# Redesigning a nanobody against a DUF1318 protein

The target is a DUF1318 domain-containing protein from Alphaproteobacteria.

Target sequence: MKRMMALAGVFLLLSAPAMAQNMTPRGWDGLDDAKVQGLVGERYDGYVAPVREDVPQDMLPSIESINNERLERYEAIAERNRLELQAVQGLAGEKLIEMTPEGQYVMPQEGQWVRKNNNSHP

Starting nanobody, numbered sequentially along the chain: DVQLVESGGGLVQAGGSLRLSCAASGFTFSRFIMYWGRQAPGKGREWVSGIGGKGRYTAYASSVKGRFTISRDNAKNTLYLQMNNLKPEDTALYYCVKIGNEDDINLFDDDAENYWGQGTQVTVSS

Folding the sequences together gives this model.
């Protein structure tokens, strides 16, 4: 006889400012929504960034958190394989841009945001 | 179905040059990151150089940077490694490697579906 315990997850509200309380550890879900809305995109060097300077300020800590996790992964790859970090970043960036769905933003070259188009993936 | 066939290895004097080739088949070559690995006698595998699917981005281990050049010809489904100023420590079996499947960004995970060729021997005498 098995009992399944469902935890009704209520995040702790103690001492948290509204902005800190809205920071979710589920960066992938938040990132995906932000990409679909055209607010963030994939850069040539393997990091995400705001497409425009006027993105909601509460998104910036989430972007930083995602990029810190990516940096740690790129550093581990570089150290394990005795590579320059920038080379790992560039290889990852090219792949992440290639995987980006049609209609979302990418920066294939520094300073140049473009939208992926219909001809990218048949 | 994935096949990777390396060639171009051999015996060469220190300071010499070799050009390795890898003929690839069984996949859409231009969609994949490719790299060269090597294994010296009595040592583990070492990553040498990688190149993005379009050939735009390249990466080199610090021990070979400035001496080795990776390139690819997507029309011929062929990966290359130009090795100049060879040293005895470059002596190894060199492998052509295809990084996992198209959606995998784990660039260097041995447990991924990376495919390895049989290798081509490079021996550098002093």
């Amino acid at each position: 006889m098995k009992r399944m315990m469902a935890l009704a997850g209520v995040f702790l509200l103690l001492s948290a400012p509204a902005m800190a309380q809205n920071m979710t550890p589920r960066g992938w879900d938040g990132l995906d929504d932000a990409k679909v809305q055209g607010l963030v995109g994939e850069r040539y060097d393997g990091y995400v960034a705001p497409v425009r300077e006027d993105v909601p300020q509460d998104m910036l800590p989430s972007i930083e958190s995602i990029n810190n996790e990516r940096l740690e992964r790129y550093e581990a790859i570089a150290e394990r394989n005795r590579l320059e970090l920038q080379a790992v970043q560039g290889l990852a960036g090219e792949k992440l841009i290639e995987m980006t769905p049609e209609g979302q933003y990418v920066m294939p070259q520094e300073g140049q945001w473009v939208r992926k188009n219909n001809n990218s993936h048949p | 179905d994935v096949q990777l066939v390396e060639s171009g290895g051999g015996l060469v004097q220190a300071g010499g040059s070799l050009r390795l080739s890898c003929a690839a088949s069984g996949f859409t070559f231009s969609r994949f990151i490719m790299y060269w690995g090597r294994q010296a006698p009595g040592k583990g595998r070492e990553w040498v150089s990688g190149i993005g699917g379009k050939g735009r981005y390249t990466a080199y281990a610090s021990s070979v940077k400035g001496r080795f050049t990776i390139s690819r010809d997507n029309a011929k489904n062929t990966l290359y490694l130009q090795m100049n100023n060879l040293k005895p420590e470059d002596t190894a079996l060199y492998y052509c490697v295809k990084i996992g499947n198209e959606d995998d960004i784990n660039l260097f995970d041995d447990d991924a579906e990376n495919y390895w060729g049989q290798g081509t021997q490079v021996t550098v005498s002093s």

All structures and binding effects here are computed predictions, not measurements.

## Step 1: Phenylalanine 108 to tryptophan

Predicted affinity declines with this CDR3 substitution. The binder's Phe108 nestles against target Ile77, Asn81, Leu83 and Val88. Tryptophan may be too bulky for this largely hydrophobic patch, though the variant yields no reliable pose to check.

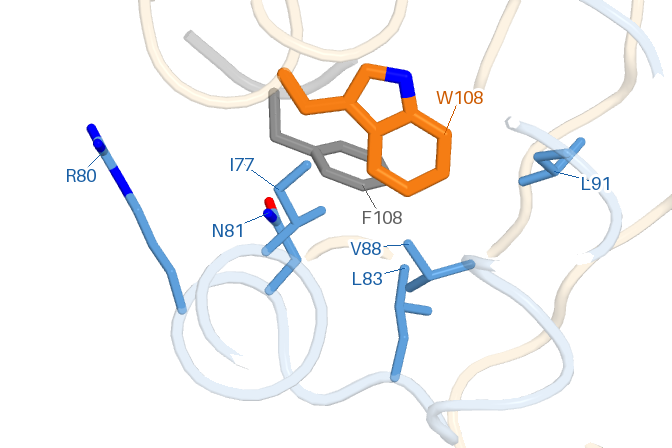
Phenylalanine 108 to tryptophan near target Ile77 and Leu83, with the old side chain gray, the new one orange and target residues blue. The close-ups each come from a single predicted structure, whose polar contacts are dashed; the text follows the consensus of the predictions, so the two can differ.

## Step 2: Glycine 53 to serine, asparagine 101 to serine, isoleucine 105 to leucine

This variant is modelled as a compromised binder. In the incumbent, still the starting design, Ile105 rests on target Leu96 and Met99, while Gly53 and Asn101 graze target Glu94 and Lys95 respectively. The variant cannot be placed confidently, and no single substitution can be blamed.

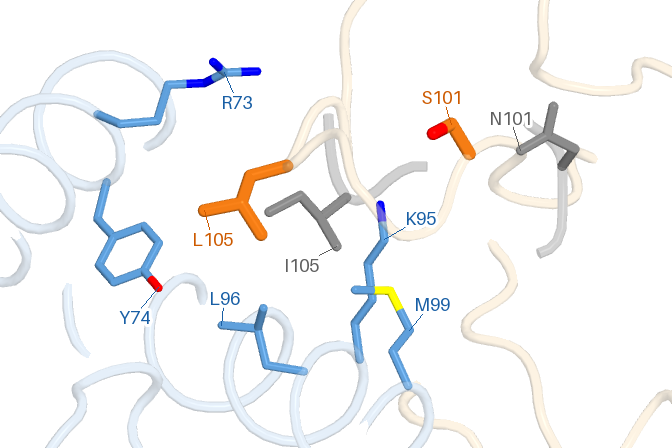
Isoleucine 105 to leucine and asparagine 101 to serine, with target Lys95, Leu96 and Met99.

## Step 3: Glutamate 102 to proline, isoleucine 105 to leucine

The predicted interaction loses strength against the incumbent. Binder Glu102 makes a backbone hydrogen bond to target Lys95. Proline restricts the backbone and might distort this loop, but the new pose is uncertain and the leucine could also contribute.

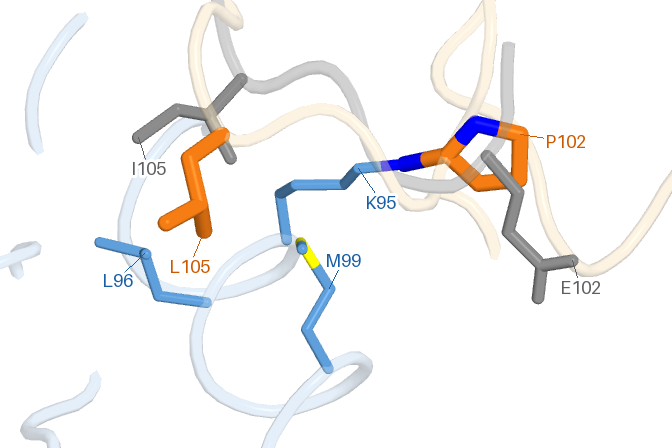
Glutamate 102 to proline and isoleucine 105 to leucine, with target Lys95, Leu96 and Met99.

## Step 4: Arginine 31 to phenylalanine, glycine 52 to isoleucine

Computed affinity falls. Binder Arg31 brushes target Lys95 and Glu98, and Gly52 lies just within reach of target Leu91 and Glu94. Losing a positive charge near glutamate or crowding the glycine's space could hurt, though no dependable pose emerges.

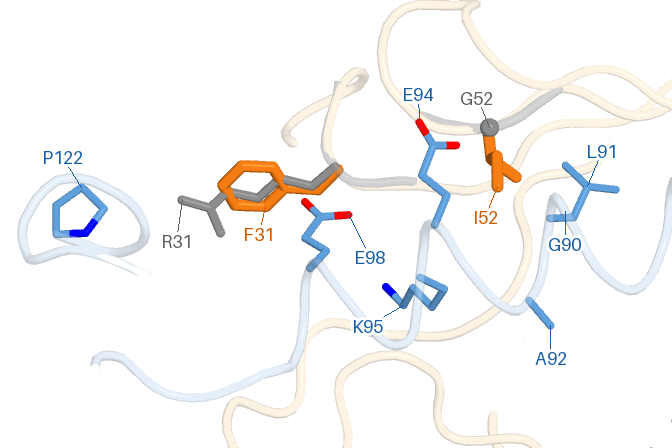
Arginine 31 to phenylalanine and glycine 52 to isoleucine, laid onto the earlier pose beside target Leu91, Glu94 and Glu98.

## Step 5: Phenylalanine 108 to valine

The variant is predicted to be a poorer binder, and its placement is unresolved. Valine may be too short to cover target Ile77, Leu83 and Val88. With both larger and smaller replacements faring worse, phenylalanine appears well sized.

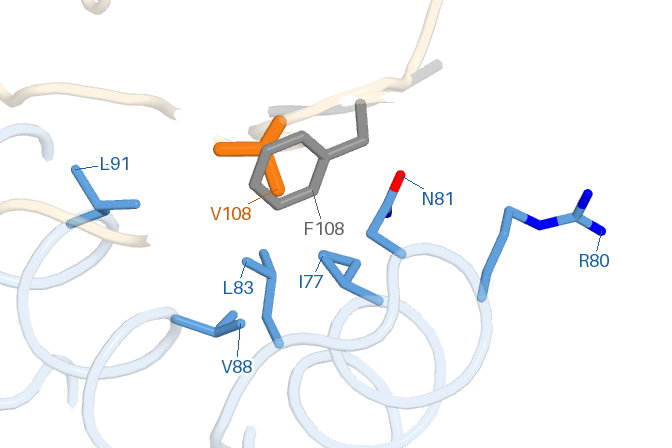
Phenylalanine 108 to valine, with target Ile77, Leu83 and Val88.

## Step 6: Alanine 59 to histidine, glutamate 102 to tyrosine

The modelled interaction weakens. Binder Ala59 sits against target Ala87 and Leu91, where a histidine ring may not fit. Without a trustworthy pose, that effect cannot be separated from replacing Glu102, which bonds to target Lys95.

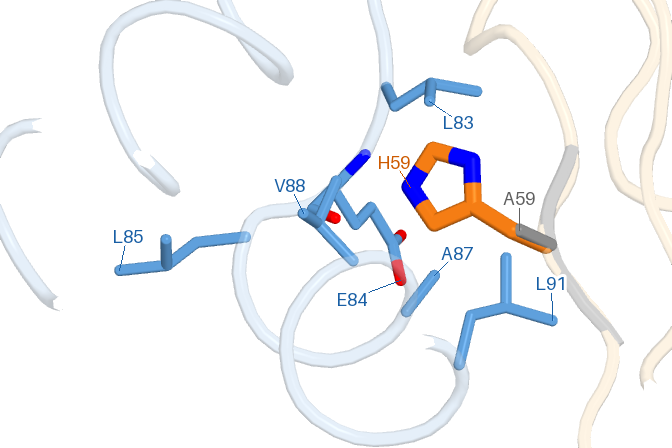
Alanine 59 to histidine, laid onto the earlier pose beside target Ala87 and Leu91.

## Step 7: Threonine 58 to glycine, alanine 59 to leucine

Expected affinity drops below the incumbent's, with no convincing pose. Binder Thr58 only skims target Ala87, but glycine could loosen its strand. Leucine again enlarges position 59, suggesting, without isolating the cause, that room beside target Ala87 and Leu91 is limited.

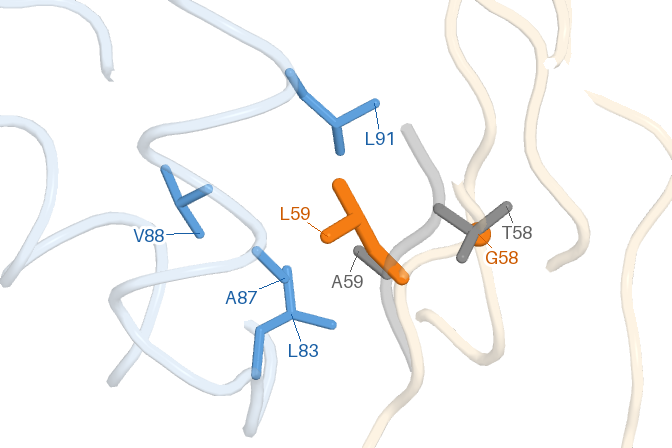
Threonine 58 to glycine and alanine 59 to leucine, laid onto the earlier pose beside target Ala87 and Leu91.

## Step 8: Tyrosine 57 to alanine, asparagine 101 to serine

This variant is modelled as an improved binder and becomes the incumbent. Ala57 keeps tyrosine's packing against target Gly90, Leu91 and Glu94, and binder Gly55, Arg56 and Ala57 all gain backbone hydrogen bonds to that glutamate. Removing the ring plausibly lets CDR2 settle closer. Binder Ser101 has no persistent contact, though an indirect contribution remains possible.

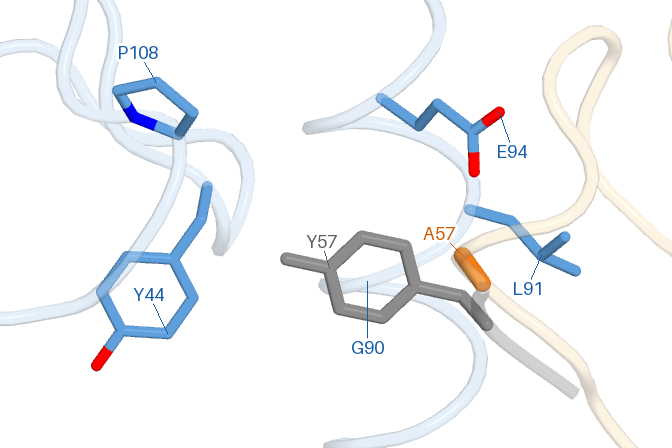
Tyrosine 57 to alanine, with target Gly90, Leu91 and Glu94.

## Step 9: Arginine 56 to isoleucine, isoleucine 105 to leucine

The predicted interaction gains strength, and both substitutions carry forward. Binder Ile56 retains the backbone bond to target Glu94 and adds packing against it. Binder Ile105 has no steady partner in the incumbent, whereas Leu105 makes a backbone hydrogen bond to target Arg73. This leucine also appears in two losing variants, so its companions or background probably matter.

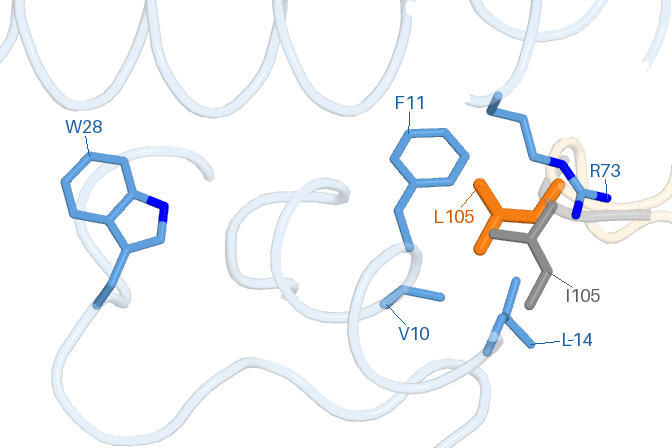
Isoleucine 105 to leucine, with target Arg73, Phe11 and Leu14.

## Step 10: Glycine 53 to tyrosine

Computed affinity improves, giving a new incumbent. Tyr53 keeps glycine's backbone bond to target Glu94 and lies against Glu94, Lys95 and Glu98, whose carbon stems can support a ring. Binder Asp104 gains a backbone bond to target Lys95, and Leu105 settles against target Arg73 and Tyr74. These gains apparently outweigh losing binder Arg31's backbone bond to target Lys95 and binder Trp47's packing against target Asn81 and Leu83.

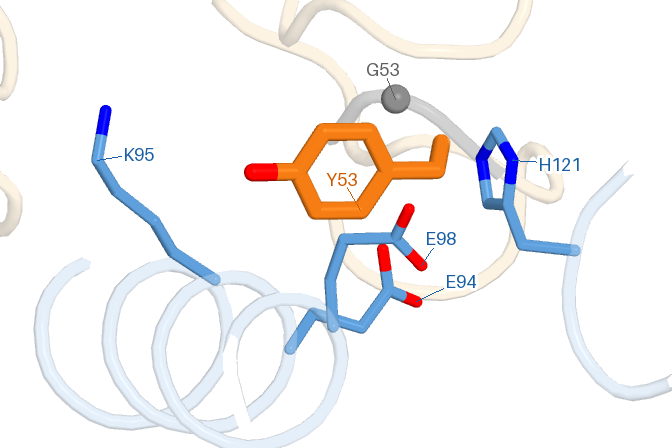
Glycine 53 to tyrosine, with target Glu94, Lys95 and Glu98.

## Step 11: Tyrosine 53 to serine, aspartate 104 to proline

The variant is predicted to be a weaker binder. Ser53 trades tyrosine's contacts for a hydrogen bond to target Glu98. Pro104 replaces a backbone bond to target Lys95 with packing against target Ala92, Lys95, Leu96 and Met99. The pose shifts, and despite some new contacts, binder Ile33, Ser62 and Lys65 lose interactions with target Lys95, Arg82 and Glu84 respectively.

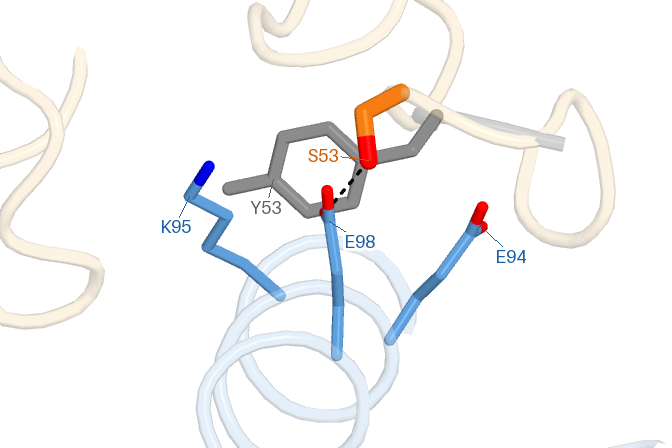
Tyrosine 53 to serine beside target Glu94, Lys95 and Glu98, with the old binder laid onto the new pose.

## Step 12: Tyrosine 53 to serine

The modelled interaction loses a great deal of strength against the incumbent. Serine hydrogen bonds to target Glu94 and Glu98, but the ring's packing disappears, the pose shifts and binder Asp104 loses its bond to target Lys95. New contacts elsewhere apparently cannot compensate. Comparison with step 11 suggests that Pro104 cushions the loss.

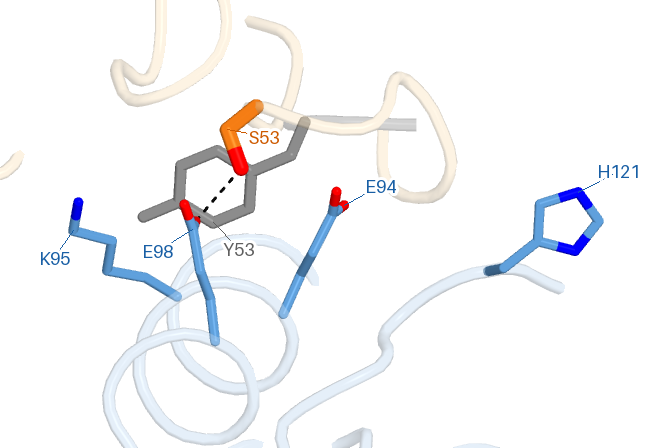
Tyrosine 53 to serine, with target Glu94, Lys95 and Glu98.

## Step 13: Arginine 31 to lysine, glycine 50 to alanine, lysine 54 to arginine

Predicted affinity declines. Binder Lys31 gains a salt bridge to target Glu98, Arg54 leans on target Pro122, and Ala50, like glycine, hardly reaches target Leu91. Binder Ala59 loses its packing against target Ala87, but the contacts do not clearly explain the decline.

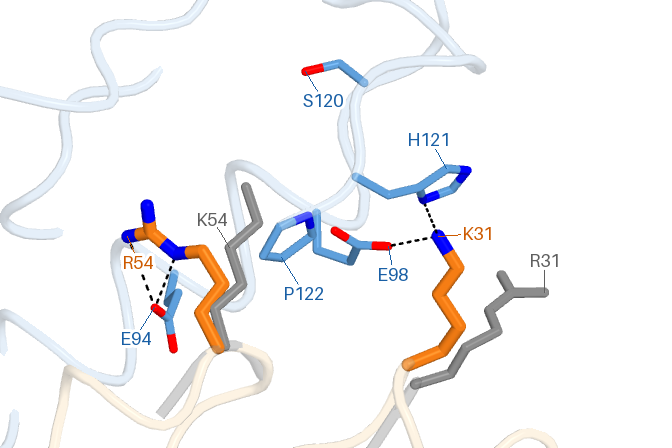
Lysine 54 to arginine and arginine 31 to lysine, with target Glu94, Glu98 and Pro122.

## Step 14: Glycine 52 to tyrosine, alanine 57 to tryptophan, leucine 107 to valine

This variant is modelled as a severely compromised binder, with no reliable pose. Large rings at binder positions 52 and 57 could block CDR2's approach to target Leu91 and Glu94. Shortening Leu107 could also weaken its packing against target Leu91 and Ala92.

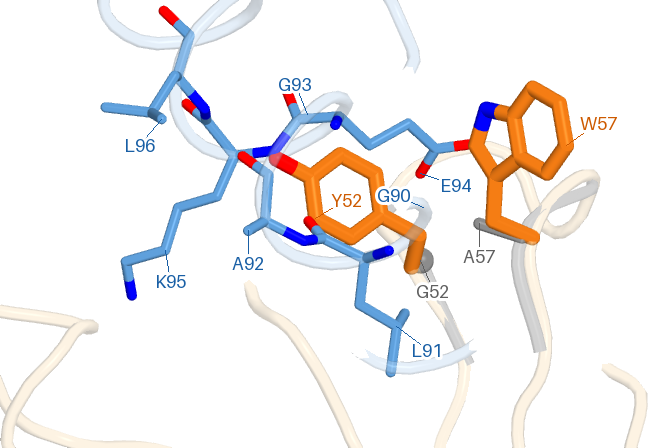
Glycine 52 to tyrosine and alanine 57 to tryptophan, laid onto the earlier pose beside target Gly90, Leu91 and Glu94.

## Step 15: Tyrosine 53 to serine, isoleucine 99 to aspartate, aspartate 104 to proline

The predicted interaction gains strength over the incumbent, and all three substitutions are kept. Binder Ile99 has no stable target contact, but Asp99 forms a salt bridge with target Lys95. Pro104 gives up a backbone bond to that lysine and covers target Leu96 and Met99. Ser53 bonds to target Glu94 and Glu98, while binder Lys54 gains a backbone bond to the former and a salt bridge to the latter.

Only Asp99 distinguishes this variant from step 11, so in this background it turns a loss into a gain, plausibly through charge pairing.

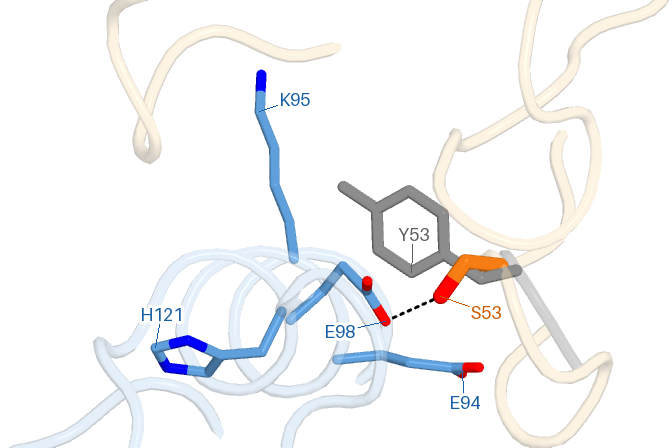
Tyrosine 53 to serine, with target Glu94, Lys95, Glu98 and His121.

## Step 16: Isoleucine 56 to valine, leucine 107 to tyrosine

Computed affinity falls below the incumbent's. Binder Val56 preserves isoleucine's contacts with target Glu94. Tyr107 keeps target Ala92 but exchanges Leu91 for Lys95, and binder Ser53 loses its bond to target Glu98. Poorer hydrophobic packing at 107 is a plausible cause, though neither substitution is tested alone.

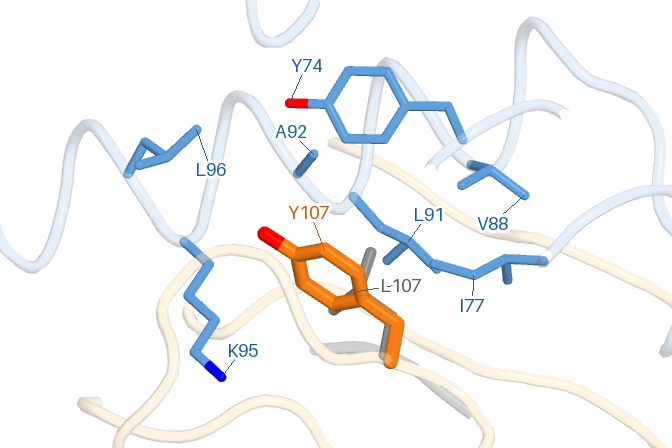
Leucine 107 to tyrosine, with target Leu91, Ala92 and Lys95.

## The final design and what the target wants

The best design comes from step 15 and is predicted to bind far better than the start. It carries Ser53, Ile56, Ala57, Asp99, Ser101, Pro104 and Leu105.

Final sequence: DVQLVESGGGLVQAGGSLRLSCAASGFTFSRFIMYWGRQAPGKGREWVSGIGSKGIATAYASSVKGRFTISRDNAKNTLYLQMNNLKPEDTALYYCVKDGSEDPLNLFDDDAENYWGQGTQVTVSS

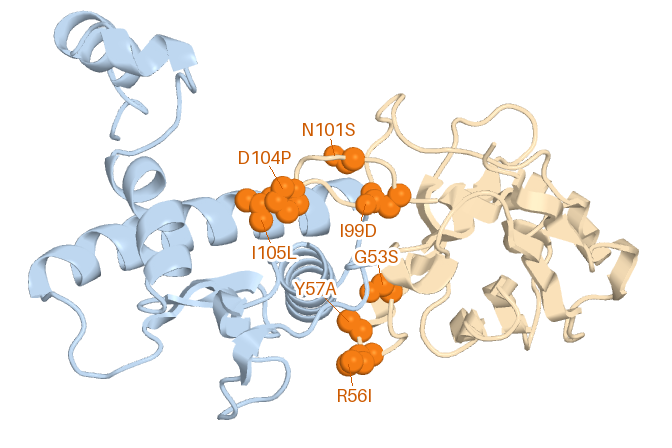
The final complex, with the target pale blue, the binder pale orange and side chains that differ from the start as orange spheres.

The predictions favor a CDR2 that hugs target Glu94, with backbone hydrogen bonds from binder positions 53 through 57. Small residues at 52, 57 and 59 appear to suit this close approach. They also favor complementary charges: binder Asp99 with target Lys95, Arg31 and Lys54 with target Glu98, Asp103 with target Arg73, and Lys65 with target Glu84.

In CDR3, the preference is for fitted hydrophobic side chains: Pro104 on target Leu96 and Met99, Leu105 on target Tyr74 and Leu96, Leu107 on target Leu91 and Ala92, and Phe108 on target Ile77, Leu83 and Leu91.

The predictions discourage resizing binder Phe108 and, less directly, replacing Leu107 or adding bulk at 52, 57 and 59. At binder position 53, they favor tyrosine's packing unless serine arrives with the support of Asp99 and Pro104.